# Fitting an antibody to a Bradyrhizobium DUF551 domain

The chemical problem at this site is how to cover a largely nonpolar surface while accommodating the polar groups scattered through it. The target, a DUF551 domain-containing protein from Bradyrhizobium, presents leucines, prolines and a short helix alongside histidine, threonine and arginine. The binder is an antibody Fv. All structures and binding outcomes here are computed predictions, not assay results.

Target sequence: MCSAALRDGWLPIALAPDDCDLDLGQVCTAGIEALRFPCRRKSGIWYNVWTDEPLLIHPTHWKSWRA

Starting design: VH: QVQLQQPGAEVVKPGASVRLSCKASGYTFTDYVMNWVKQRPGQGLEWIGNIVLVLGSINHNEKFKSKATLTADTSSSTAYMQLSSLTSDDSAVYYCARADLEYNKFDYWGQGTTLTVSS VL: DVQMTQSPASLSVSVGETVTITCRASENIYNFLAWYQQKQGKSPQLLVYAASNLAAGVPSRFSGSGSGTQYSLKINSLQSEDFGSYYCQHTDILPETFGSGTKLEIK

Predicted structure:
Amino acid sequence: MCSAALRDGWLPIALAPDDCDLDLGQVCTAGIEALRFPCRRKSGIWYNVWTDEPLLIHPTHWKSWRA
Amino acid sequence: QVQLQQPGAEVVKPGASVRLSCKASGYTFTDYVMNWVKQRPGQGLEWIGNIVLVLGSINHNEKFKSKATLTADTSSSTAYMQLSSLTSDDSAVYYCARADLEYNKFDYWGQGTTLTVSS
Amino acid sequence: DVQMTQSPASLSVSVGETVTITCRASENIYNFLAWYQQKQGKSPQLLVYAASNLAAGVPSRFSGSGSGTQYSLKINSLQSEDFGSYYCQHTDILPETFGSGTKLEIK
């Protein structure tokens, strides 16, 4: 599931999988601004994978996290 | 040419289940998302859920989570939706609609299957 | 869930007039907004995606605009073939909700 091959570039957040390490971004005036850590959605809540802390964010785009 | 083929009509009895099909042609099936949409007579559109085929993931509108089971057969490029425990409230037109990955736009729709749940 | 409030519910207008249909989202949907036309007895057809991009084959008299929570579909110089129902849809976060629709009737 999380390791499926995907095309390059940002994808709409509605298509993001649950329970996967993702790179999240938010559209802004300068383009899509990425978070600098892997995120994972569990039960409708985004978490910082490194800290396991919940995030209050509205991401607009995602792609698979690449270490 | 992109086409999504659906049966025109299905008639079933209350309490039964039905499996609706949507056969895709004219594009690479697994590069897109397949959505299902309900429309009761004279009513608006309701999003049921989708399959993101490249990921193998399924998303539901919570309203339909226990009613609809979404599957796909990549070898035949066919998406399926099974509706269970049918009641008259399930009588509607059901559309399949593909969406792209870049914009999530529903650019091609099937012609819809008219489901009639009647004794 | 994001709620979509579409207005008006219906309009009766003459050929050649300009029509504007609006959708309001309960929260920012970041231009993840599409518009569809549905003629009676037919499947919906995509008109606009990402708030303002015209879909392939759609006449230039159609245009979409808006941002944030407010979005509009404009039809300039209405033609007789434009009658039918119009729906907005957000595709930001799940579930991907449609507006309630606008029935456009030609006088």

Numbering runs sequentially along each chain, without an antibody numbering scheme.

In the starting model, heavy-chain Val33, Val54, Leu55 and Asn104 together cover target Leu6, Pro12, Leu15, Pro17 and Trp62. Light-chain Tyr30 and Phe32 meet a patch around target Thr60, while light-chain Asp92, Leu94 and Glu96 gather at target Ala14. Each design makes one replacement in the running best, initially this starting design.

## Heavy-chain Glu102 to Ser

Engineered into the running best, the Glu102 to Ser replacement is predicted to loosen binding greatly. The glutamate, in CDR-H3, only grazes target Arg7 and Pro12, and the serine variant has no reliable docked position. Serine gives up both reach and negative charge, so a lost attraction to the arginine is a plausible cause.

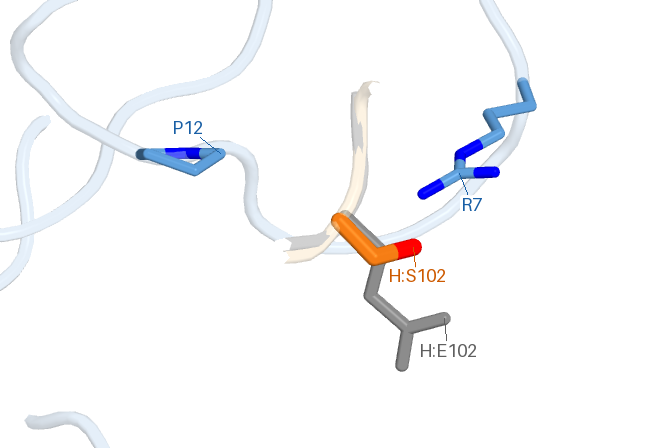
Heavy-chain Glu102 to Ser, overlaid on the earlier pose near target Arg7 and Pro12, with the old side chain gray, the new one orange and target residues blue. Each close-up shows one of several predicted models, with close polar atoms joined by dashes; some don't hold up in repeat predictions, and the text doesn't count them.

## Heavy-chain Glu102 to Phe

Glu102 to Phe renders the modelled binder far less sticky toward the target. The light contact with target Arg7 and Pro12 again gives way to an uncertain complex. Since a small polar residue and a large aromatic one both fare badly, the carboxylate they lack seems to matter more than volume.

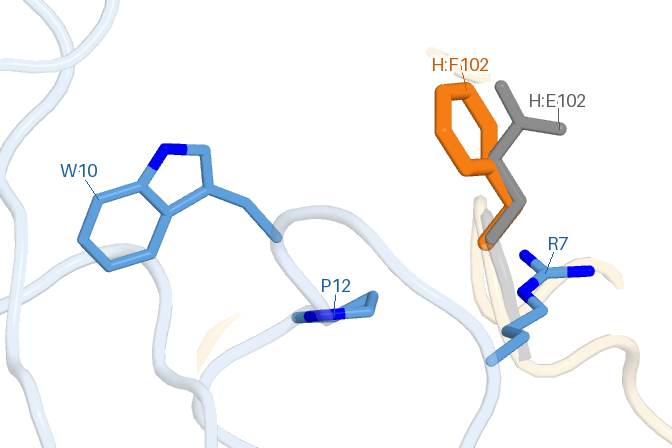
Heavy-chain Glu102 to Phe, overlaid on the earlier pose near target Arg7, Trp10 and Pro12.

## Light-chain Leu94 to Tyr

Against the target, the Leu94 to Tyr variant is predicted to perform worse than the running best. This CDR-L3 leucine rests against target Ala14, whereas the tyrosine variant cannot be placed with confidence. A long, rigid ring may fit less well against the alanine's methyl group and the helix behind it.

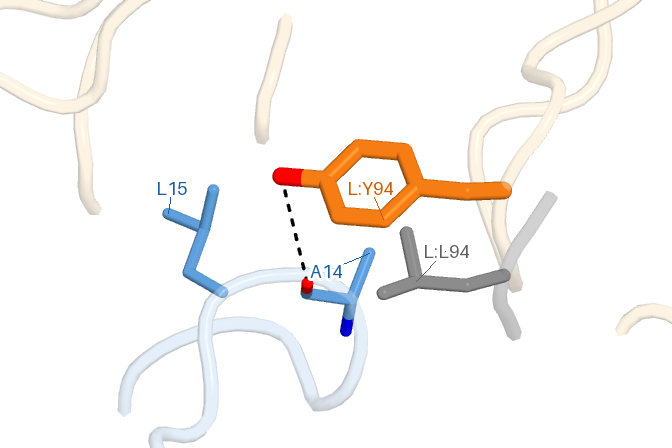
Light-chain Leu94 to Tyr, with target Ala14 and Leu15.

## Light-chain Asn28 to Phe

Asn28 to Phe has essentially no effect on predicted binding. Both side chains at this CDR-L1 position just brush target His58. The ring apparently sits too far toward the rim to bury useful surface, and the asparagine stays.

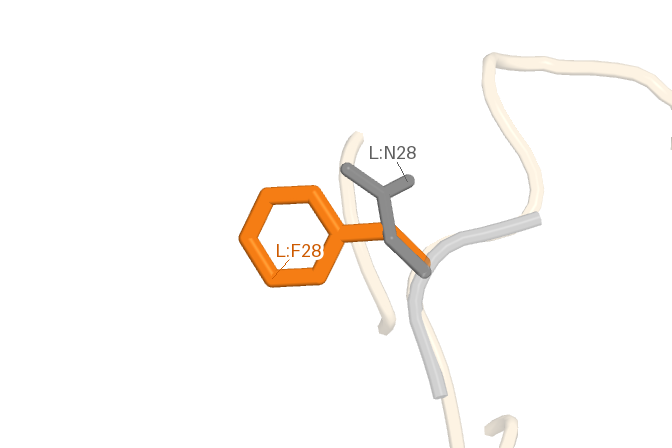
Light-chain Asn28 to Phe, with no target residue close enough to be drawn.

## Heavy-chain Leu101 to Phe

Against the running best, the Leu101 to Phe variant loses heavily on predicted affinity. The CDR-H3 leucine lies at the fringe of target Arg7, Leu11, Pro12 and Leu15, and with phenylalanine no dependable binding arrangement emerges. Such loose contact can look like spare room, but the result suggests that the space does not suit a flat ring.

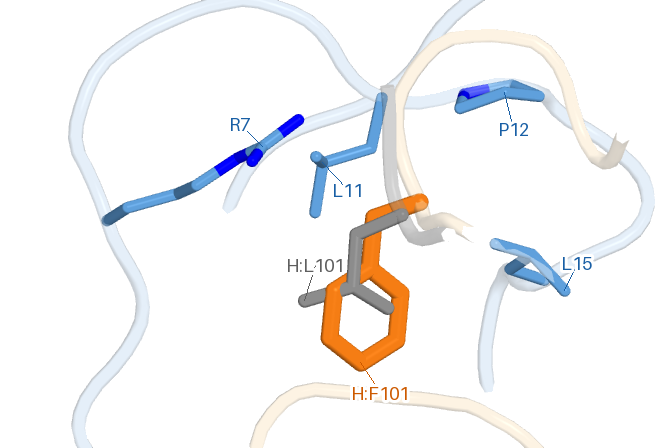
Heavy-chain Leu101 to Phe, overlaid on the earlier pose near target Arg7, Leu11, Pro12 and Leu15.

## Light-chain Glu96 to Asp

Introducing Glu96 to Asp loosens computed binding sharply. The CDR-L3 glutamate lies against target Ala14, while the aspartate variant's placement is uncertain. The charge is unchanged, so length is the likely issue: removing a methylene shortens the nonpolar stem and draws the carboxylate toward the loop's backbone.

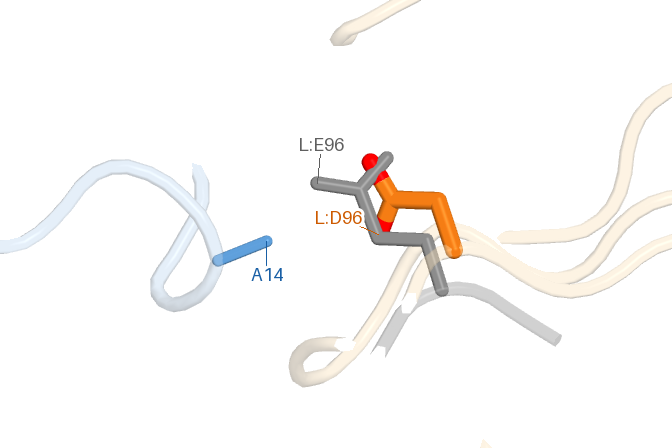
Light-chain Glu96 to Asp, with target Ala14.

## Light-chain Phe32 to Tyr

Phe32 to Tyr is expected to make the binder less sticky toward the target. The CDR-L1 phenylalanine sits against target Pro12 and Thr60, and the tyrosine version yields no trustworthy complex. The only addition is a hydroxyl, which may crowd this contact or become buried without a hydrogen-bond partner.

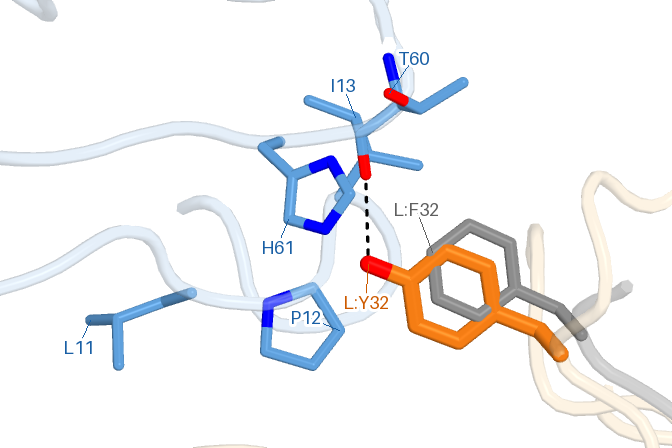
Light-chain Phe32 to Tyr, with target Leu11, Pro12, Ile13, Thr60 and His61.

## Heavy-chain Leu101 to Trp

The Leu101 to Trp variant performs far worse than the running best in the prediction. Leucine's glancing contacts with target Arg7, Leu11, Pro12 and Leu15 give way to an unresolved binding mode. Together with the phenylalanine result, this suggests that aromatic bulk either obstructs the target or distorts CDR-H3.

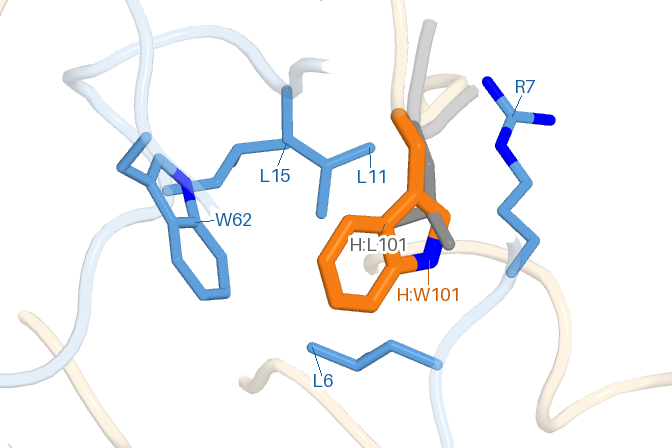
Heavy-chain Leu101 to Trp, overlaid on the earlier pose near target Leu6, Arg7, Leu11, Leu15 and Trp62.

## Light-chain Phe32 to Leu

Phe32 to Leu greatly weakens predicted binding. The ring's contact with target Pro12 and Thr60 has no reliable counterpart in the leucine variant. Aromatic faces stack well on proline, which a branched side chain cannot imitate. Tyrosine keeps the ring and costs less, so the position appears to favor a flat ring with a nonpolar tip.

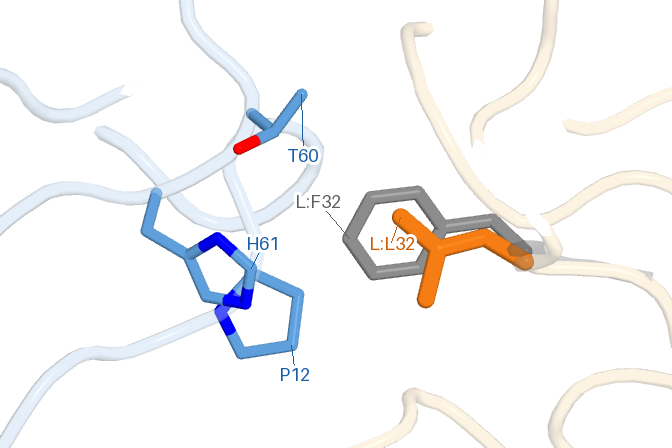
Light-chain Phe32 to Leu, overlaid on the earlier pose near target Pro12, Thr60 and His61.

## Heavy-chain Val33 to Ser

Set against the running best, the Val33 to Ser variant loses by a wide margin on computed affinity. This CDR-H1 valine presses against target Leu15, and the serine variant has no well-defined position on the target. Trading methyl groups for a hydroxyl probably deprives that leucine of nonpolar cover.

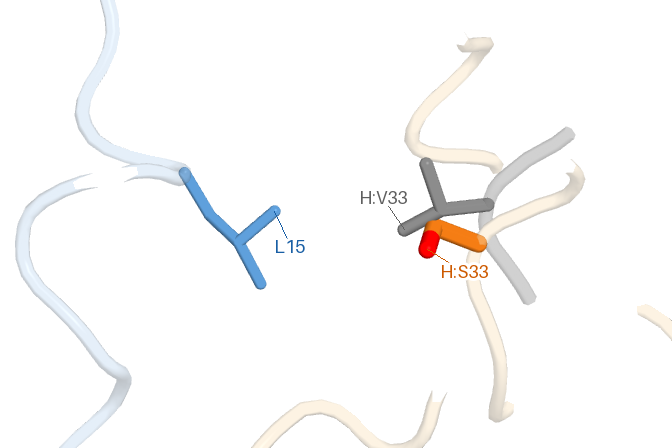
Heavy-chain Val33 to Ser, with target Leu15.

## Heavy-chain Tyr103 to Arg

Built into the running best, Tyr103 to Arg is predicted to loosen binding severely. The CDR-H3 tyrosine only skims target Pro12, and the arginine variant docks with little certainty. So small a contact hardly explains the loss, though a positive charge may be unwelcome on a loop that approaches target Arg7.

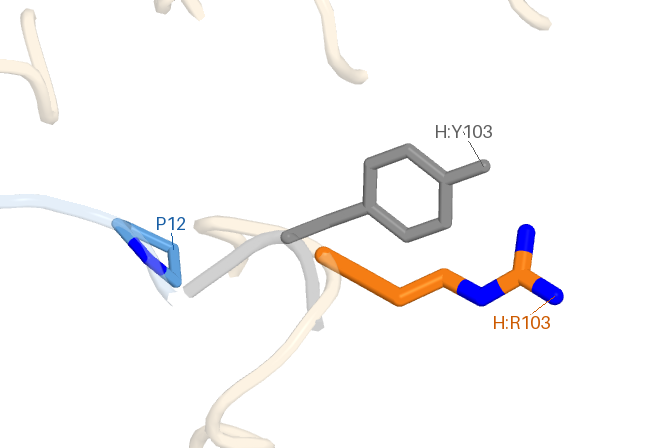
Heavy-chain Tyr103 to Arg, overlaid on the earlier pose near target Pro12.

## Heavy-chain Asn50 to Val

Asn50 to Val leaves the modelled binder much less sticky toward the target. The CDR-H2 asparagine makes marginal contact with target Leu15, and valine gives no dependable complex despite being the more hydrophobic partner. The contacts do not explain this; the asparagine may help shape the antibody's own loops.

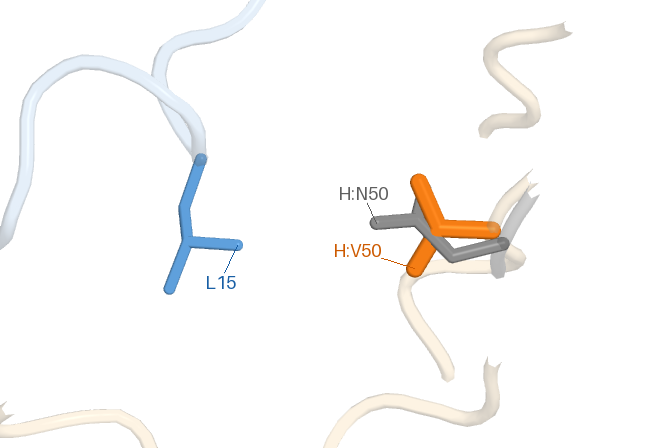
Heavy-chain Asn50 to Val, overlaid on the earlier pose near target Leu15.

## Heavy-chain Tyr103 to Asp

Against the target, the Tyr103 to Asp variant is computed to perform better than the running best. Aspartate skims target Pro12 just as tyrosine does, so no new contact at this position accounts for the gain. The opposite result with arginine suggests that this part of CDR-H3 favors negative charge, perhaps because of target Arg7. Asp103 is carried forward in the new running best.

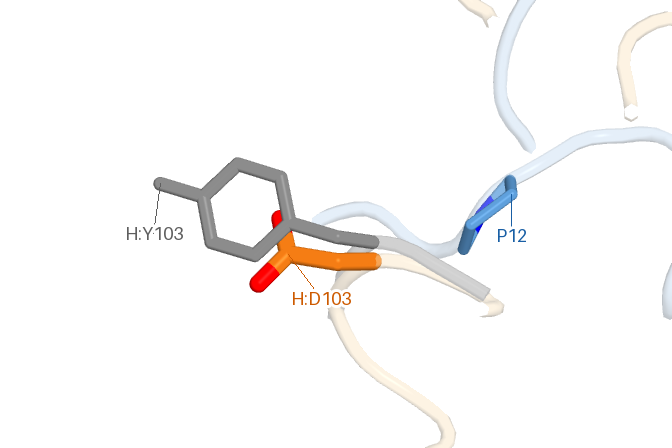
Heavy-chain Tyr103 to Asp, with target Pro12.

## Light-chain Glu27 to Ala

Glu27 to Ala makes no appreciable difference to predicted binding. The CDR-L1 glutamate grazes target His58, while alanine makes no consistent contact with the target. That peripheral touch seems to contribute little, and the running best keeps its glutamate.

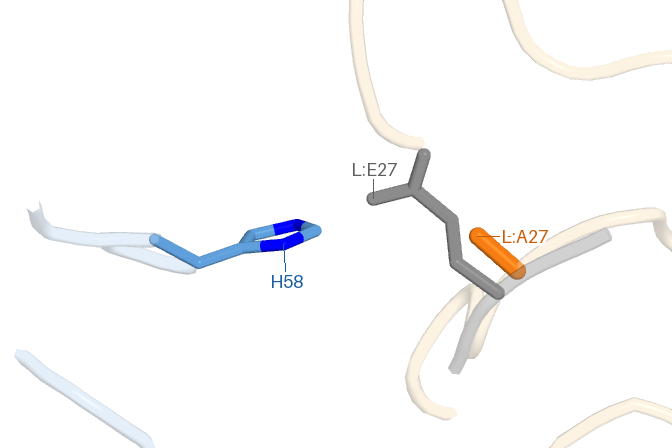
Light-chain Glu27 to Ala, with target His58.

## Light-chain Asp92 to Tyr

Against the running best, the Asp92 to Tyr variant wins by a large margin on predicted affinity. The CDR-L3 aspartate forms a backbone-to-backbone hydrogen bond with target Ala14; its bond to target His58 in the starting model is already absent from the running best. Tyrosine keeps the Ala14 bond, lays its ring against target Ile13 and Thr60, and hydrogen-bonds to the backbone of target Pro59.

The gain likely comes from burying nonpolar surface while also satisfying a polar group. Tyr92 joins heavy-chain Asp103 in the running best.

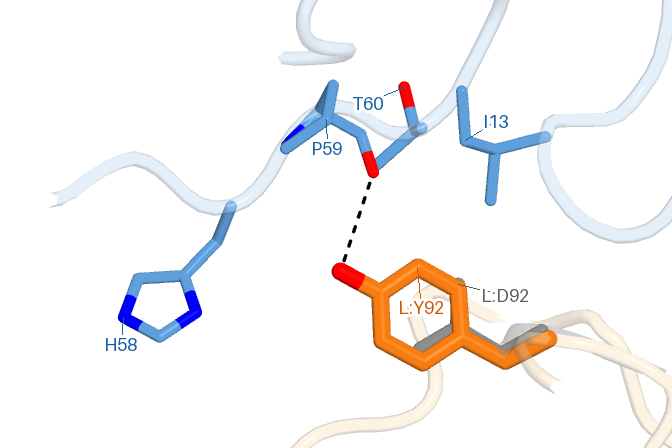
Light-chain Asp92 to Tyr, with target Ile13, His58, Pro59 and Thr60.

## Light-chain Thr91 to Val

Engineered into the running best, Thr91 to Val preserves modelled binding. These similarly shaped side chains both make only faint contact with target Ala14 from CDR-L3. The hydroxyl appears to be neither an asset nor a burden, and threonine is retained.

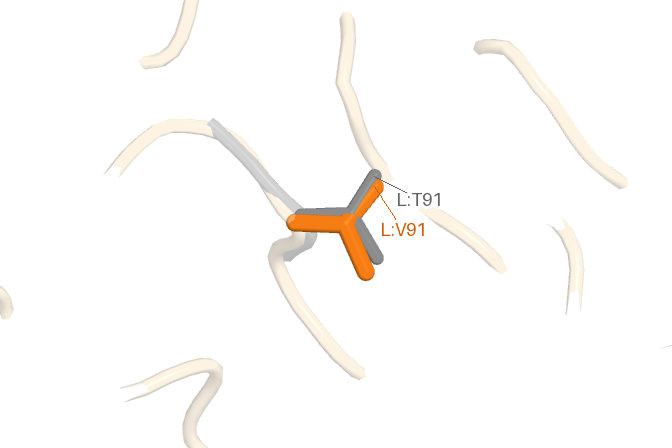
Light-chain Thr91 to Val, with no target residue close enough to be drawn.

## Light-chain Tyr92 to Phe

Tyr92 to Phe is predicted to render the binder less sticky toward the target. Phenylalanine keeps the ring contacts with target Ile13 and Thr60 and the backbone bond to target Ala14, but loses the hydrogen bond to target Pro59. This isolates the hydroxyl and suggests that its bond adds to what the ring provides. Tyrosine stays.

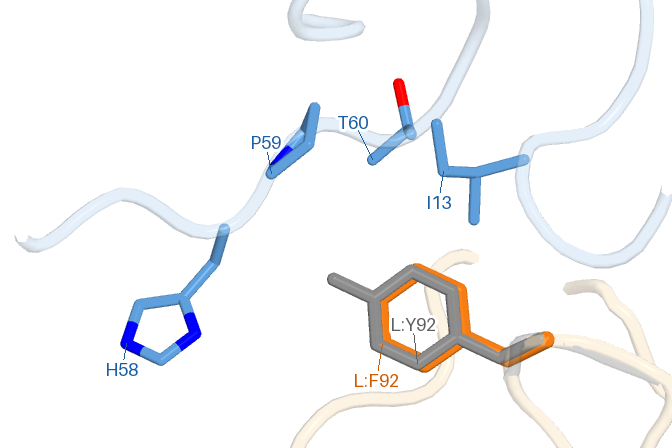
Light-chain Tyr92 to Phe, with target Ile13, His58, Pro59 and Thr60.

## Heavy-chain Asn104 to Glu

The Asn104 to Glu variant is expected to perform worse than the running best. Both residues lie against target Pro12 and Leu15 from CDR-H3, but contacts disappear elsewhere: heavy-chain Val33 leaves target Leu15, heavy-chain Val54 leaves target Leu6, and heavy-chain Leu55 leaves target Pro17. A longer, charged side chain on this nonpolar patch may push the heavy chain out of register. Asparagine stays.

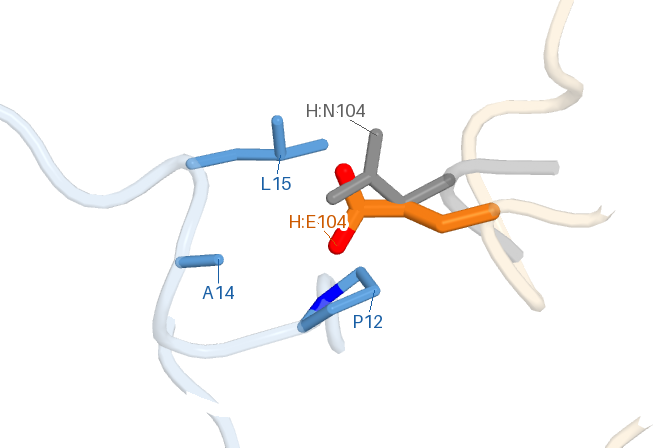
Heavy-chain Asn104 to Glu, with target Pro12, Ala14 and Leu15.

## The resulting complex

The best design overall carries heavy-chain Tyr103 to Asp and light-chain Asp92 to Tyr. It is predicted to bind far better than the start, with a confidently modelled interface.

Final design: VH: QVQLQQPGAEVVKPGASVRLSCKASGYTFTDYVMNWVKQRPGQGLEWIGNIVLVLGSINHNEKFKSKATLTADTSSSTAYMQLSSLTSDDSAVYYCARADLEDNKFDYWGQGTTLTVSS VL: DVQMTQSPASLSVSVGETVTITCRASENIYNFLAWYQQKQGKSPQLLVYAASNLAAGVPSRFSGSGSGTQYSLKINSLQSEDFGSYYCQHTYILPETFGSGTKLEIK

Heavy-chain Glu102 now lies against target Arg7 and forms a salt bridge with it, consistent with the earlier sensitivity of that position. Light-chain Phe32 also reaches target His61, while light-chain Leu94 and Glu96 are no longer among the main contacts.

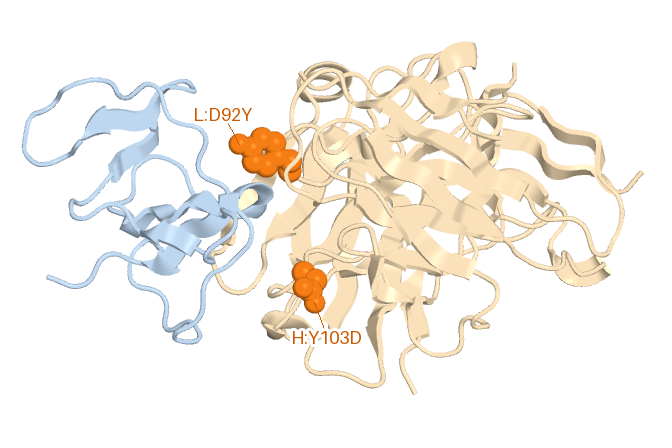
The final complex, with the target pale blue, the binder pale orange and the side chains that differ from the start as orange spheres.

## What this target wants from a binder

The predictions favor aromatic light-chain residues around target Thr60, each matched to its surroundings. Tyrosine at light-chain 92 covers target Ile13 and bonds to the backbone of target Pro59, while its own backbone holds target Ala14. At light-chain 32, plain phenylalanine suits target Pro12 better than tyrosine or leucine. Light-chain Tyr30 covers target Val27 and Thr60, though no alternative is tested.

On the heavy chain, they favor valine at 33 and neutral asparagine at 104 against target Leu15, with the untested Val54 and Leu55 supplying nonpolar cover around target Leu6. Acidic residues are favored at heavy-chain 102 and 103, on the loop facing target Arg7, but that preference does not extend to 104.

The modelled outcomes argue against aromatic bulk at heavy-chain 101 and light-chain 94, arginine at heavy-chain 103, valine at heavy-chain 50 and a shorter acid at light-chain 96. Light-chain 27, 28 and 91 tolerate the replacements tried without gaining from them. Faint contact alone is a poor guide to such freedom, since several heavy-chain residues that scarcely meet the target are among the most sensitive.